Q: The target is the BAH domain of Arabidopsis thaliana DNA (cytosine-5)-methyltransferase CMT3: QIYELNDDAYVQSGEGKDPFICKIIEMFEGANGKLYFTARWFYRPSDTVMKEFEILIKKKRVFFSEIQDTNELGLLEKKLNILMIPLNENTKETIPATENCDFFCDMNYFLPYDTFEAIQ

The starting nanobody, numbered sequentially along its chain, is: ELQLVESGGGLVQAGGSLTVSCAASGRTFSIRLMGWSRQAPGKERELVAGIFPNGFAVYADSVKGRFTISRDNAKNTLYLQMNSLKPEDTAMYYCAAVTPTGRTRHSPDTYIYWGQGTQVTVSG

Predicted starting complex, target first:
């Protein structure tokens, strides 16, 4: 599998756990010769304060955070198709295109205060 | 600290409309995730609707298109407008507020404040 900048991807999270979800914002070789990438994380509703209302939330919805981490390239598992939905394009509750994506994202999630804002 | 008081319940005919309200006392209403749940006789409590601090709303499939959740942060009040009511909507309706109490990188700890409820009865 070939990964490129701005690809969305699953990242290994450990045995028996759902993989993490990210956007690849940087790829580089470290001084030790190993290949790395910088992930900007998406969060599932269950990983946010929305876990209390998770049953009300479409399974494919994820939230985009500002949190970034460097990871070894070998931890990438699979490319994803994540549909980003800005508020000005989301005029109704239902968006038919979300049926043909792995996940969709219509809000940013800010961990320090557990708050949400629509994607611009 | 946070107290939630529901009002506006009552008896209504099938096909009718009713709005229930939740007055919040205490701090931080404007930053909280809020919602409504309901409990019918002999059934488990179920979540009906949730609303983000910015007004974005989510709904259970059973009420989507008929119920509207809204909030007025200036008045510390949460609303649930219920249209096209059915007998199966008969339940005690509870206001809920979600409060984060701590966080690891992987999951927040949360607590739910509940109100005492307001009864909605739909005849038909």
């Amino acid at each position: 599998q070939i990964y490129e900048l701005n690809d969305d991807a699953y990242v290994q999270s450990g045995e028996g756990k759902d993989p993490f979800i990210c956007k690849i914002i940087e790829m580089f070789e470290g001084a030790n010769g190993k290949l790395y990438f910088t992930a900007r994380w998406f969060y599932r509703p269950s990983d946010t304060v929305m876990k209390e209302f998770e049953i009300l939330i479409k399974k494919k919805r994820v939230f985009f955070s500002e949190i970034q981490d460097t990871n070894e390239l070998g931890l990438l598992e699979k490319k994803l198709n994540i549909l980003m939905i800005p508020l000005n394009e989301n005029t109704k509750e239902t968006i038919p295109a979300t049926e043909n994506c792995d996940f969709f994202c219509d809000m940013n999630y800010f961990l320090p205060y557990d708050t949400f804002e629509a994607i611009q | 600290e946070l107290q939630l008081v529901e009002s506006g319940g009552g008896l209504v005919q099938a096909g009718g409309s009713l709005t229930v309200s939740c007055a919040a006392s205490g701090r931080t209403f404007s930053i909280r995730l809020m919602g409504w749940s309901r409990q019918a006789p002999g059934k488990e409590r179920e979540l009906v609707a949730g609303i983000f601090p910015n007004g974005f709303a989510v709904y259970a499939d059973s009420v989507k298109g008929r119920f509207t959740i809204s909030r007025d942060n200036a008045k510390n009040t949460l609303y649930l407008q219920m249209n096209s009511l059915k007998p199966e909507d008969t339940a005690m309706y509870y206001c809920a507020a979600v409060t984060p109490t701590g966080r690891t990188r992987h999951s927040p700890d949360t607590y739910i404040y509940w109100g005492q409820g307001t009864q909605v009865t739909v005849s038909g």

A: All structures and binding effects here are predicted by computation rather than measured in a laboratory.

Q: The first design is G35→I in CDR1, where the glycine only grazes target F53. How does it fare?

A: It scores far below the starting nanobody, which remains the parent, meaning the best design so far. No reliable binding pose emerges, but there may be too little room here for a branched side chain.

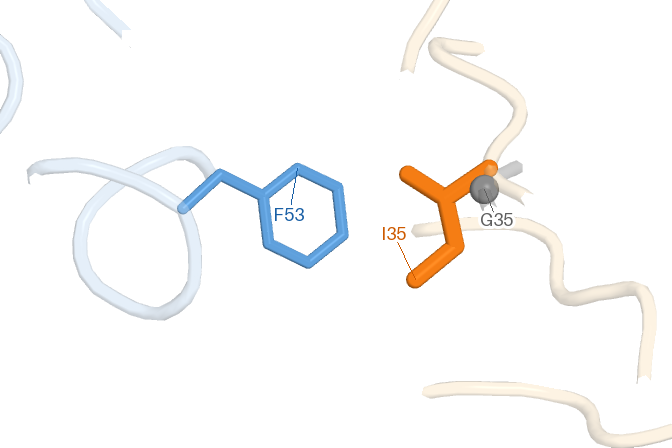
G35→I beside target F53, with the old residue in gray, the new one in orange and the target in blue. The close-ups each come from a single predicted structure, whose polar contacts are dashed; the text counts only contacts that most of the models share.

Q: What about F56→Y/V58→D/P108→K/I112→N? In CDR2, F56 touches target R61 and M107, and V58 meets target L56. In CDR3, P108 contacts target D47, T48 and K51, and I112 meets target E52.

A: The combination is predicted to weaken binding greatly, and its placement is uncertain. A charge against the target's leucine could be costly, though no single substitution can be blamed.

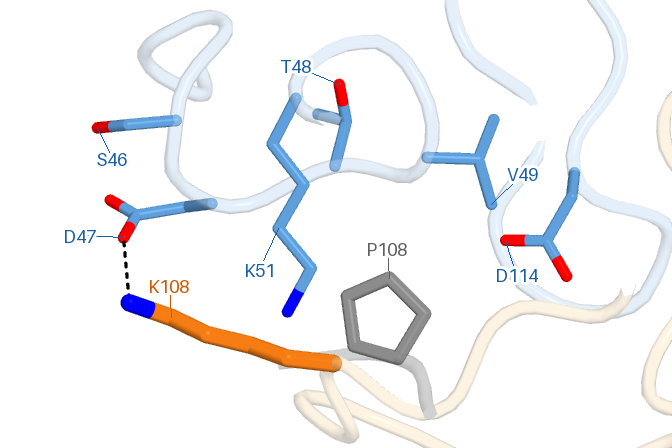
P108→K with target D47, T48, V49 and K51.

Q: Next is L33→V/V58→F/V98→R/P108→T. Besides revisiting binder positions 58 and 108, it replaces CDR1's L33, which rests on target V49, M50 and F53, and CDR3's V98, which rests on target E52 and F53.

A: This is computed to be highly unfavorable, with no dependable pose. Shrinking one hydrophobic side chain while adding bulk and charge nearby may spoil the fit around target F53.

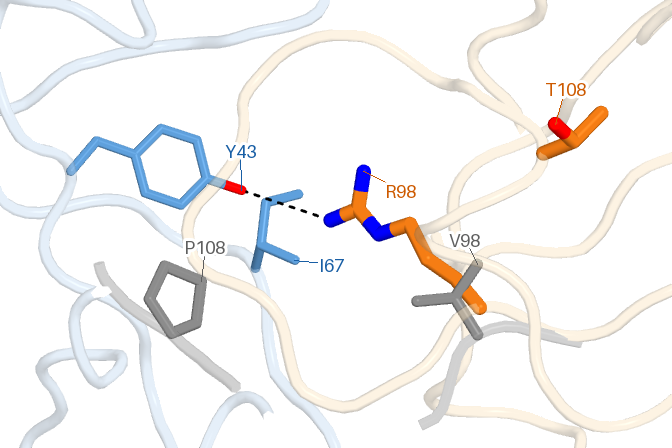
V98→R/P108→T with target Y43 and I67, the old binder superimposed on the new pose.

Q: CDR2's N54 lightly brushes target M107, F116, E117 and A118. What does N54→D do?

A: It is predicted to diminish binding. The aspartate just reaches target F116 and E117, while binder F52 loses target F63 and M107. Repulsion between the new negative charge and target E117 is a plausible cause.

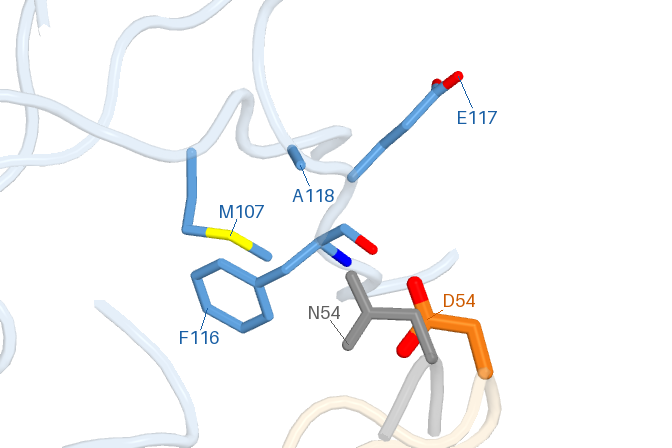
N54→D with target M107, F116, E117 and A118.

Q: And F52→M/N54→W/V98→N/R105→N? Along with binder N54 and V98, this changes CDR2's F52, which lies against target M50, F63, M107 and F116, and CDR3's R105, which forms a salt bridge with target D69.

A: That design scores below the parent. The tryptophan settles against target M107 and F116, and binder N98 hydrogen-bonds to target E52. However, the methionine keeps only target M50, and the salt bridge disappears. The losses may outweigh the gains, but their separate effects are unknown.

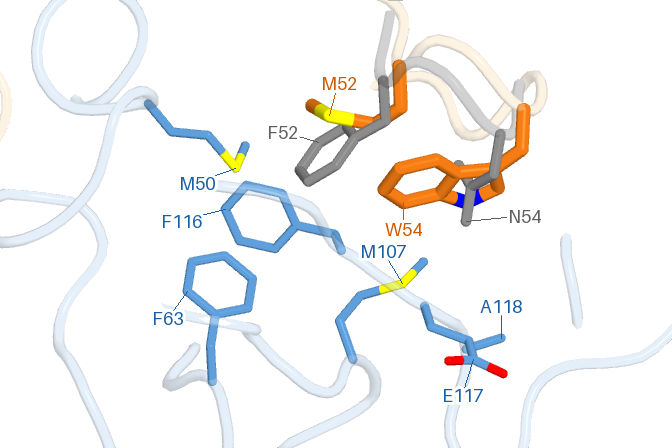
F52→M/N54→W with target M50, F63, M107 and F116.

Q: Binder V58 leans on target L56. What happens with V58→I alone?

A: Predicted binding is essentially unchanged, so the parent keeps valine. Isoleucine also reaches target M50, F53 and I57, but binder L33 loses target M50, and binder F52 loses target F63 and M107. The extra carbon seems simply to redistribute the packing.

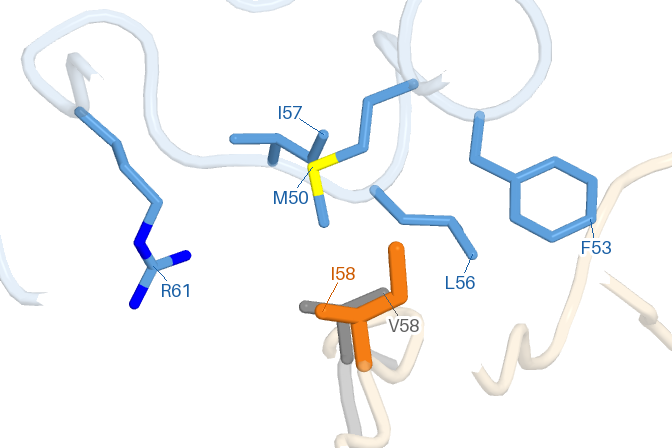
V58→I with target M50, F53, L56 and I57.

Q: In CDR3, P108 sits against target D47 and T48, and its backbone hydrogen-bonds to target K51. How does P108→V compare?

A: It is predicted to strengthen binding greatly, and this design becomes the parent. Valine retains the contact with target T48 and the bond to K51. Elsewhere, binder N54 gains a hydrogen bond to the backbone of target F116, while binder R103 loses one to target D47. Replacing proline frees a backbone NH and removes a ring constraint, which may let the loop settle while keeping a compact, nonpolar side chain.

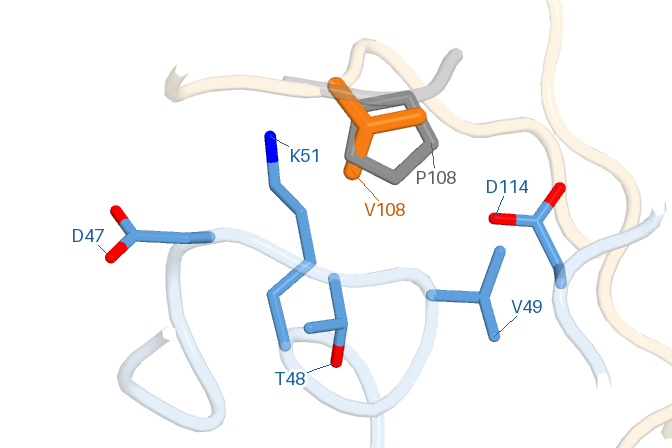
P108→V with target D47, T48, V49 and K51.

Q: From that parent comes F56→W/P100→W/R105→H/D109→W. Binder F56 now touches target R61, L87, K92 and M107. In CDR3, P100 meets target V49, R105 contacts target Y43, I67 and D69, and D109 skims target K51.

A: Together they score far below the parent. Histidine hydrogen-bonds to target W41 and D69 but makes no salt bridge. Binder W56 keeps target L87 and M107, W100 keeps target V49, and W109 finds no lasting partner. The added bulk seems to buy little, though the cause cannot be isolated.

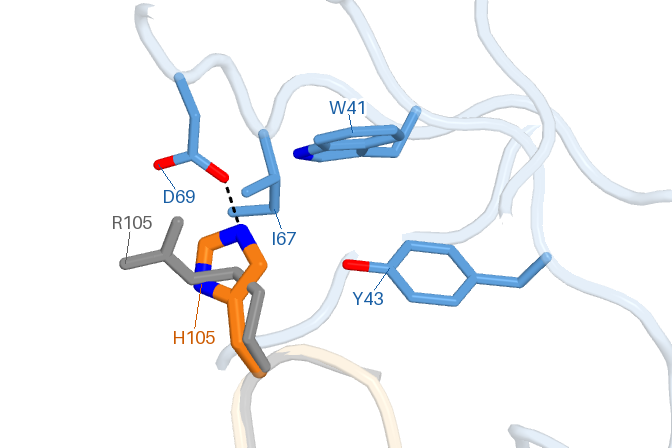
R105→H with target W41, Y43, I67 and D69.

Q: What of P100→V alone, at the proline that touches target V49?

A: It is computed to be probably unfavorable, so the parent stands. Valine still meets target V49, but binder R105 loses its bonds to target Y43 and D69, and binder R103 trades a hydrogen bond to target Y109 for one to the L111 backbone. In this version of CDR3, proline may help position the arginines.

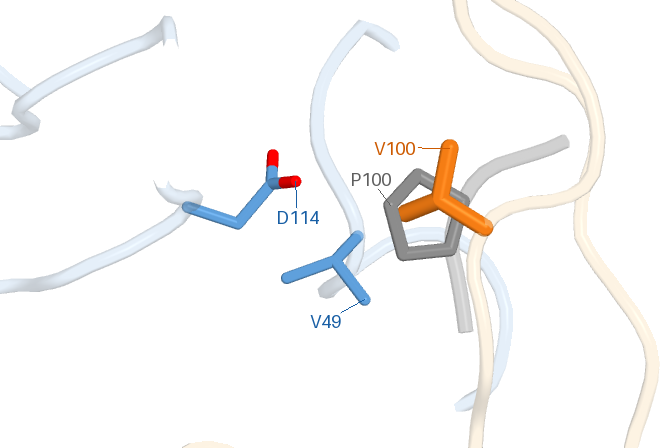
P100→V with target V49 and D114.

Q: F52→Y adds a hydroxyl to the binder ring lying against target M50, F63, M107 and F116. What follows?

A: It probably scores below the parent. Tyrosine keeps those partners except F63, while binder N54 loses its bond to target F116 and binder F56 loses target R61. This hydrophobic patch may have little room for a larger, more polar ring.

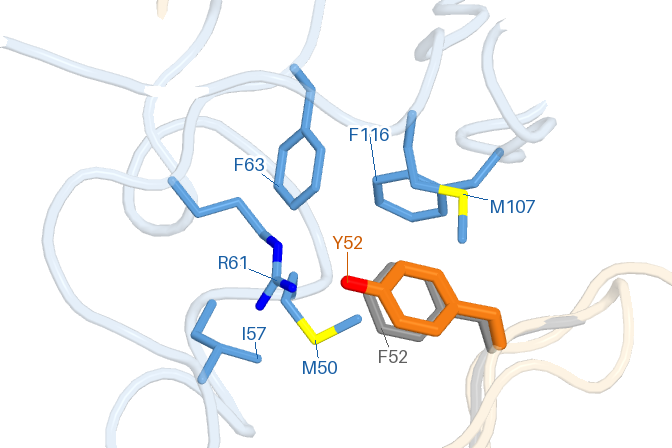
F52→Y with target M50, F63, M107 and F116.

Q: How about F56→L, replacing the binder ring that contacts target R61, L87, K92 and M107?

A: The substitution is computed to be about neutral and is not carried forward. Leucine retains only target M107, while binder I31, V58 and V98 pick up target Y113, I57 and V49, respectively. An aromatic ring appears dispensable here in this parent.

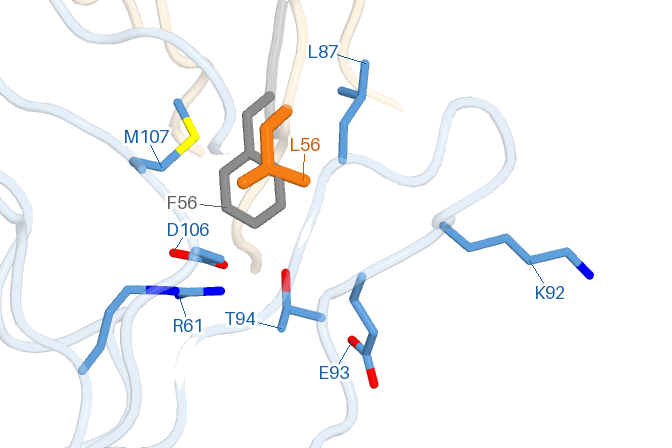
F56→L with target R61, L87, K92 and M107.

Q: Its CDR2 neighbor G55 makes no consistent contact with the target. Does G55→E matter?

A: It scores about level with the parent, and glycine stays. The glutamate only grazes target K92 and forms no salt bridge, which suggests a tolerant position at the rim of the interface.

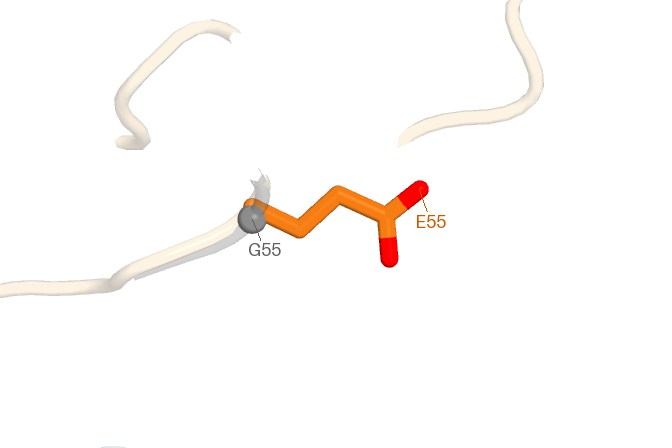
G55→E, with no target residue near enough to be drawn.

Q: Back at binder F56, against target R61, L87, K92 and M107, what does F56→Y do by itself?

A: Tyrosine is predicted to weaken binding. It hydrogen-bonds to target R61 and the K92 backbone but leaves M107. Binder F52 also loses target F63, and binder N54 loses its bond to target F116. Since leucine keeps target M107 and is tolerated, that hydrophobic contact may be worth more than the new polar ones.

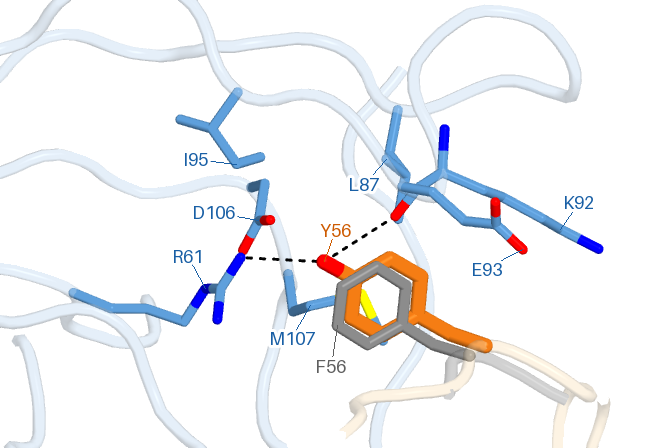
F56→Y with target R61, L87, K92 and M107.

Q: Consider G35→K/V98→D/R105→Y/I112→K. Binder G35, V98 and I112 lie around target E52 and F53, while binder R105 pairs with target D69.

A: Binding is predicted to diminish sharply, and no trustworthy pose results. Placing charges around the target's phenylalanine and removing the partner of target D69 could both contribute.

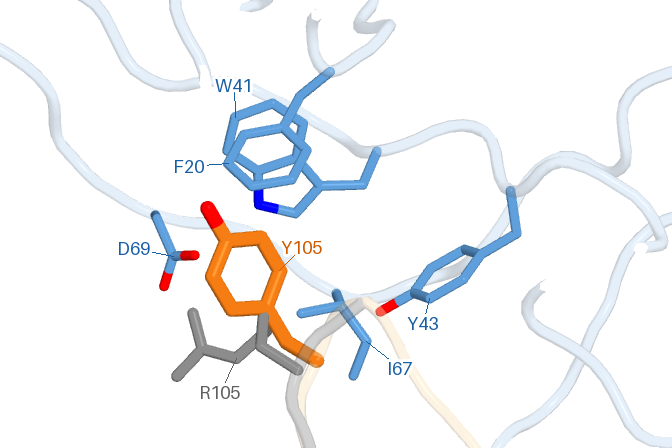
R105→Y with target F20, W41, Y43, I67 and D69.

Q: CDR2's G50 has only glancing contact with target F53 and L56. What is the effect of G50→I?

A: It is computed to be strongly unfavorable. Isoleucine presses against target M50, F53 and L56, but binder F52, N54 and F56 lose their respective links to target F63, F116 and R61. Filling this space likely pushes CDR2 into a poorer arrangement.

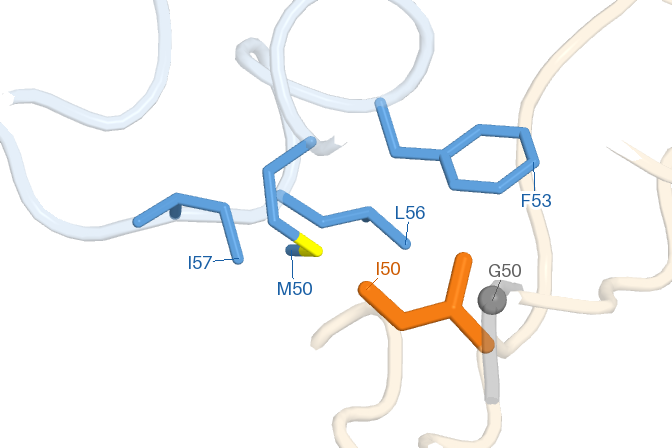
G50→I with target M50, F53, L56 and I57.

Q: And P53→T/P100→V/R103→K/S107→G? CDR2's P53 touches target F116. In CDR3, P100 meets target V49 and S107 skims target D47. Binder R103 hydrogen-bonds to target Y109, lies along target L111 and forms a salt bridge with target D114.

A: This set is predicted to boost binding, and all four substitutions enter the parent. Threonine touches target T115 and hydrogen-bonds to the F116 backbone. Lysine keeps the salt bridge and bonds to the backbones of target L111 and P112, while binder R32 gains its own salt bridge to target D114. The valine and glycine make only faint contact. The new polar network may explain the gain, but no substitution can be singled out. P100→V alone is probably unfavorable, so it may be offset here or depend on its neighbors.

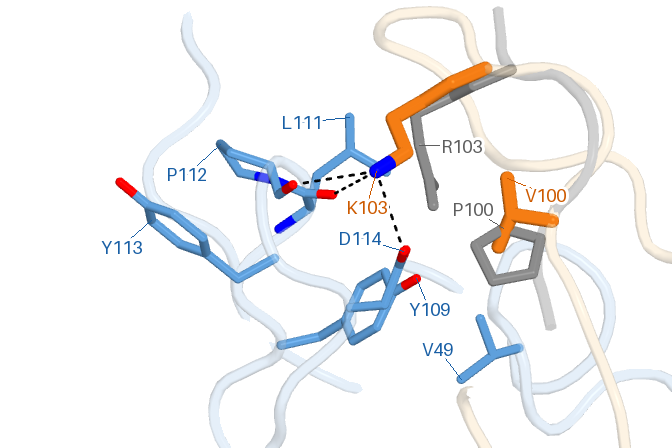
R103→K/P100→V with target V49, Y109, L111, P112 and D114.

Q: Binder F52 now contacts target M50, I57, F63, M107 and F116. How does F52→A fare?

A: It scores above the parent and is kept. Alanine touches only target F116, but binder F56 gains target M50 and also lies against F63, M107 and F116. The hydrogen bond to the target F116 backbone passes from binder T53 to N54. Removing the ring may relieve crowding and let its neighbors cover the patch.

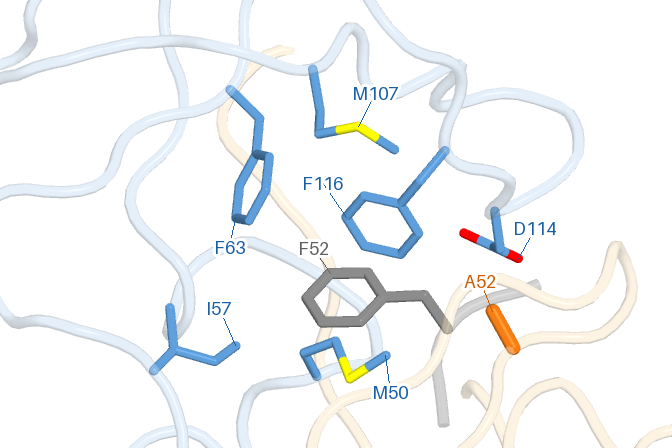
F52→A with target M50, I57, F63, M107 and F116.

Q: Which design is best overall?

A: The one carrying F52→A/P53→T/P100→V/R103→K/S107→G/P108→V, which scores far above the start and has a confidently modelled interface. Its sequence is: ELQLVESGGGLVQAGGSLTVSCAASGRTFSIRLMGWSRQAPGKERELVAGIATNGFAVYADSVKGRFTISRDNAKNTLYLQMNSLKPEDTAMYYCAAVTVTGKTRHGVDTYIYWGQGTQVTVSG

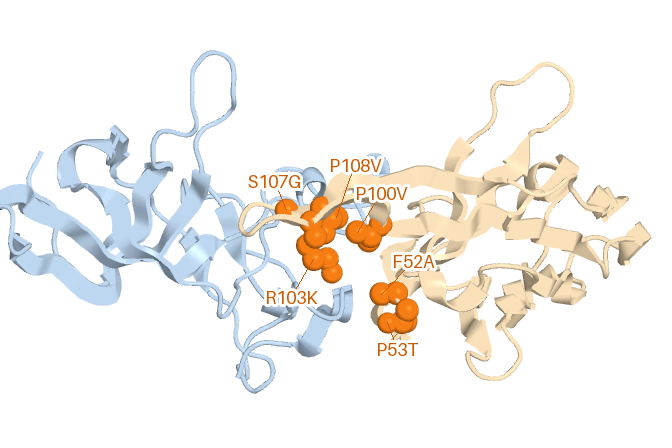
The final complex, with the target in pale blue, the binder in pale orange and side chains that differ from the start as orange spheres.

Q: What does this target want from a binder?

A: The predictions favor nonpolar side chains at binder positions 33, 47 and 58, covering target V49, M50, F53, L56 and I57. In CDR2, they favor a small residue at 52, a hydrophobic one at 56 against target M107, and a neutral asparagine at 54 bonding to the target F116 backbone.

Around that core, the modelled charges are complementary: binder R32 and K103 pair with target D114, binder R105 with target D69, and binder D109 with target K51. Binder V98, T110 and I112 meet target E52, and binder H106 rests on target F20 and W41. At binder position 108, valine is strongly preferred to proline, and in the final model its backbone bonds to target D47 and K51.

The predictions argue against bulk at binder G35 and G50, an acid at 54, and tyrosine at 56 and probably 52. Combinations that put charges near target F53 or replace binder R105 also score below their parents. Extra contacts appear to help only when the neighboring residues can still fit.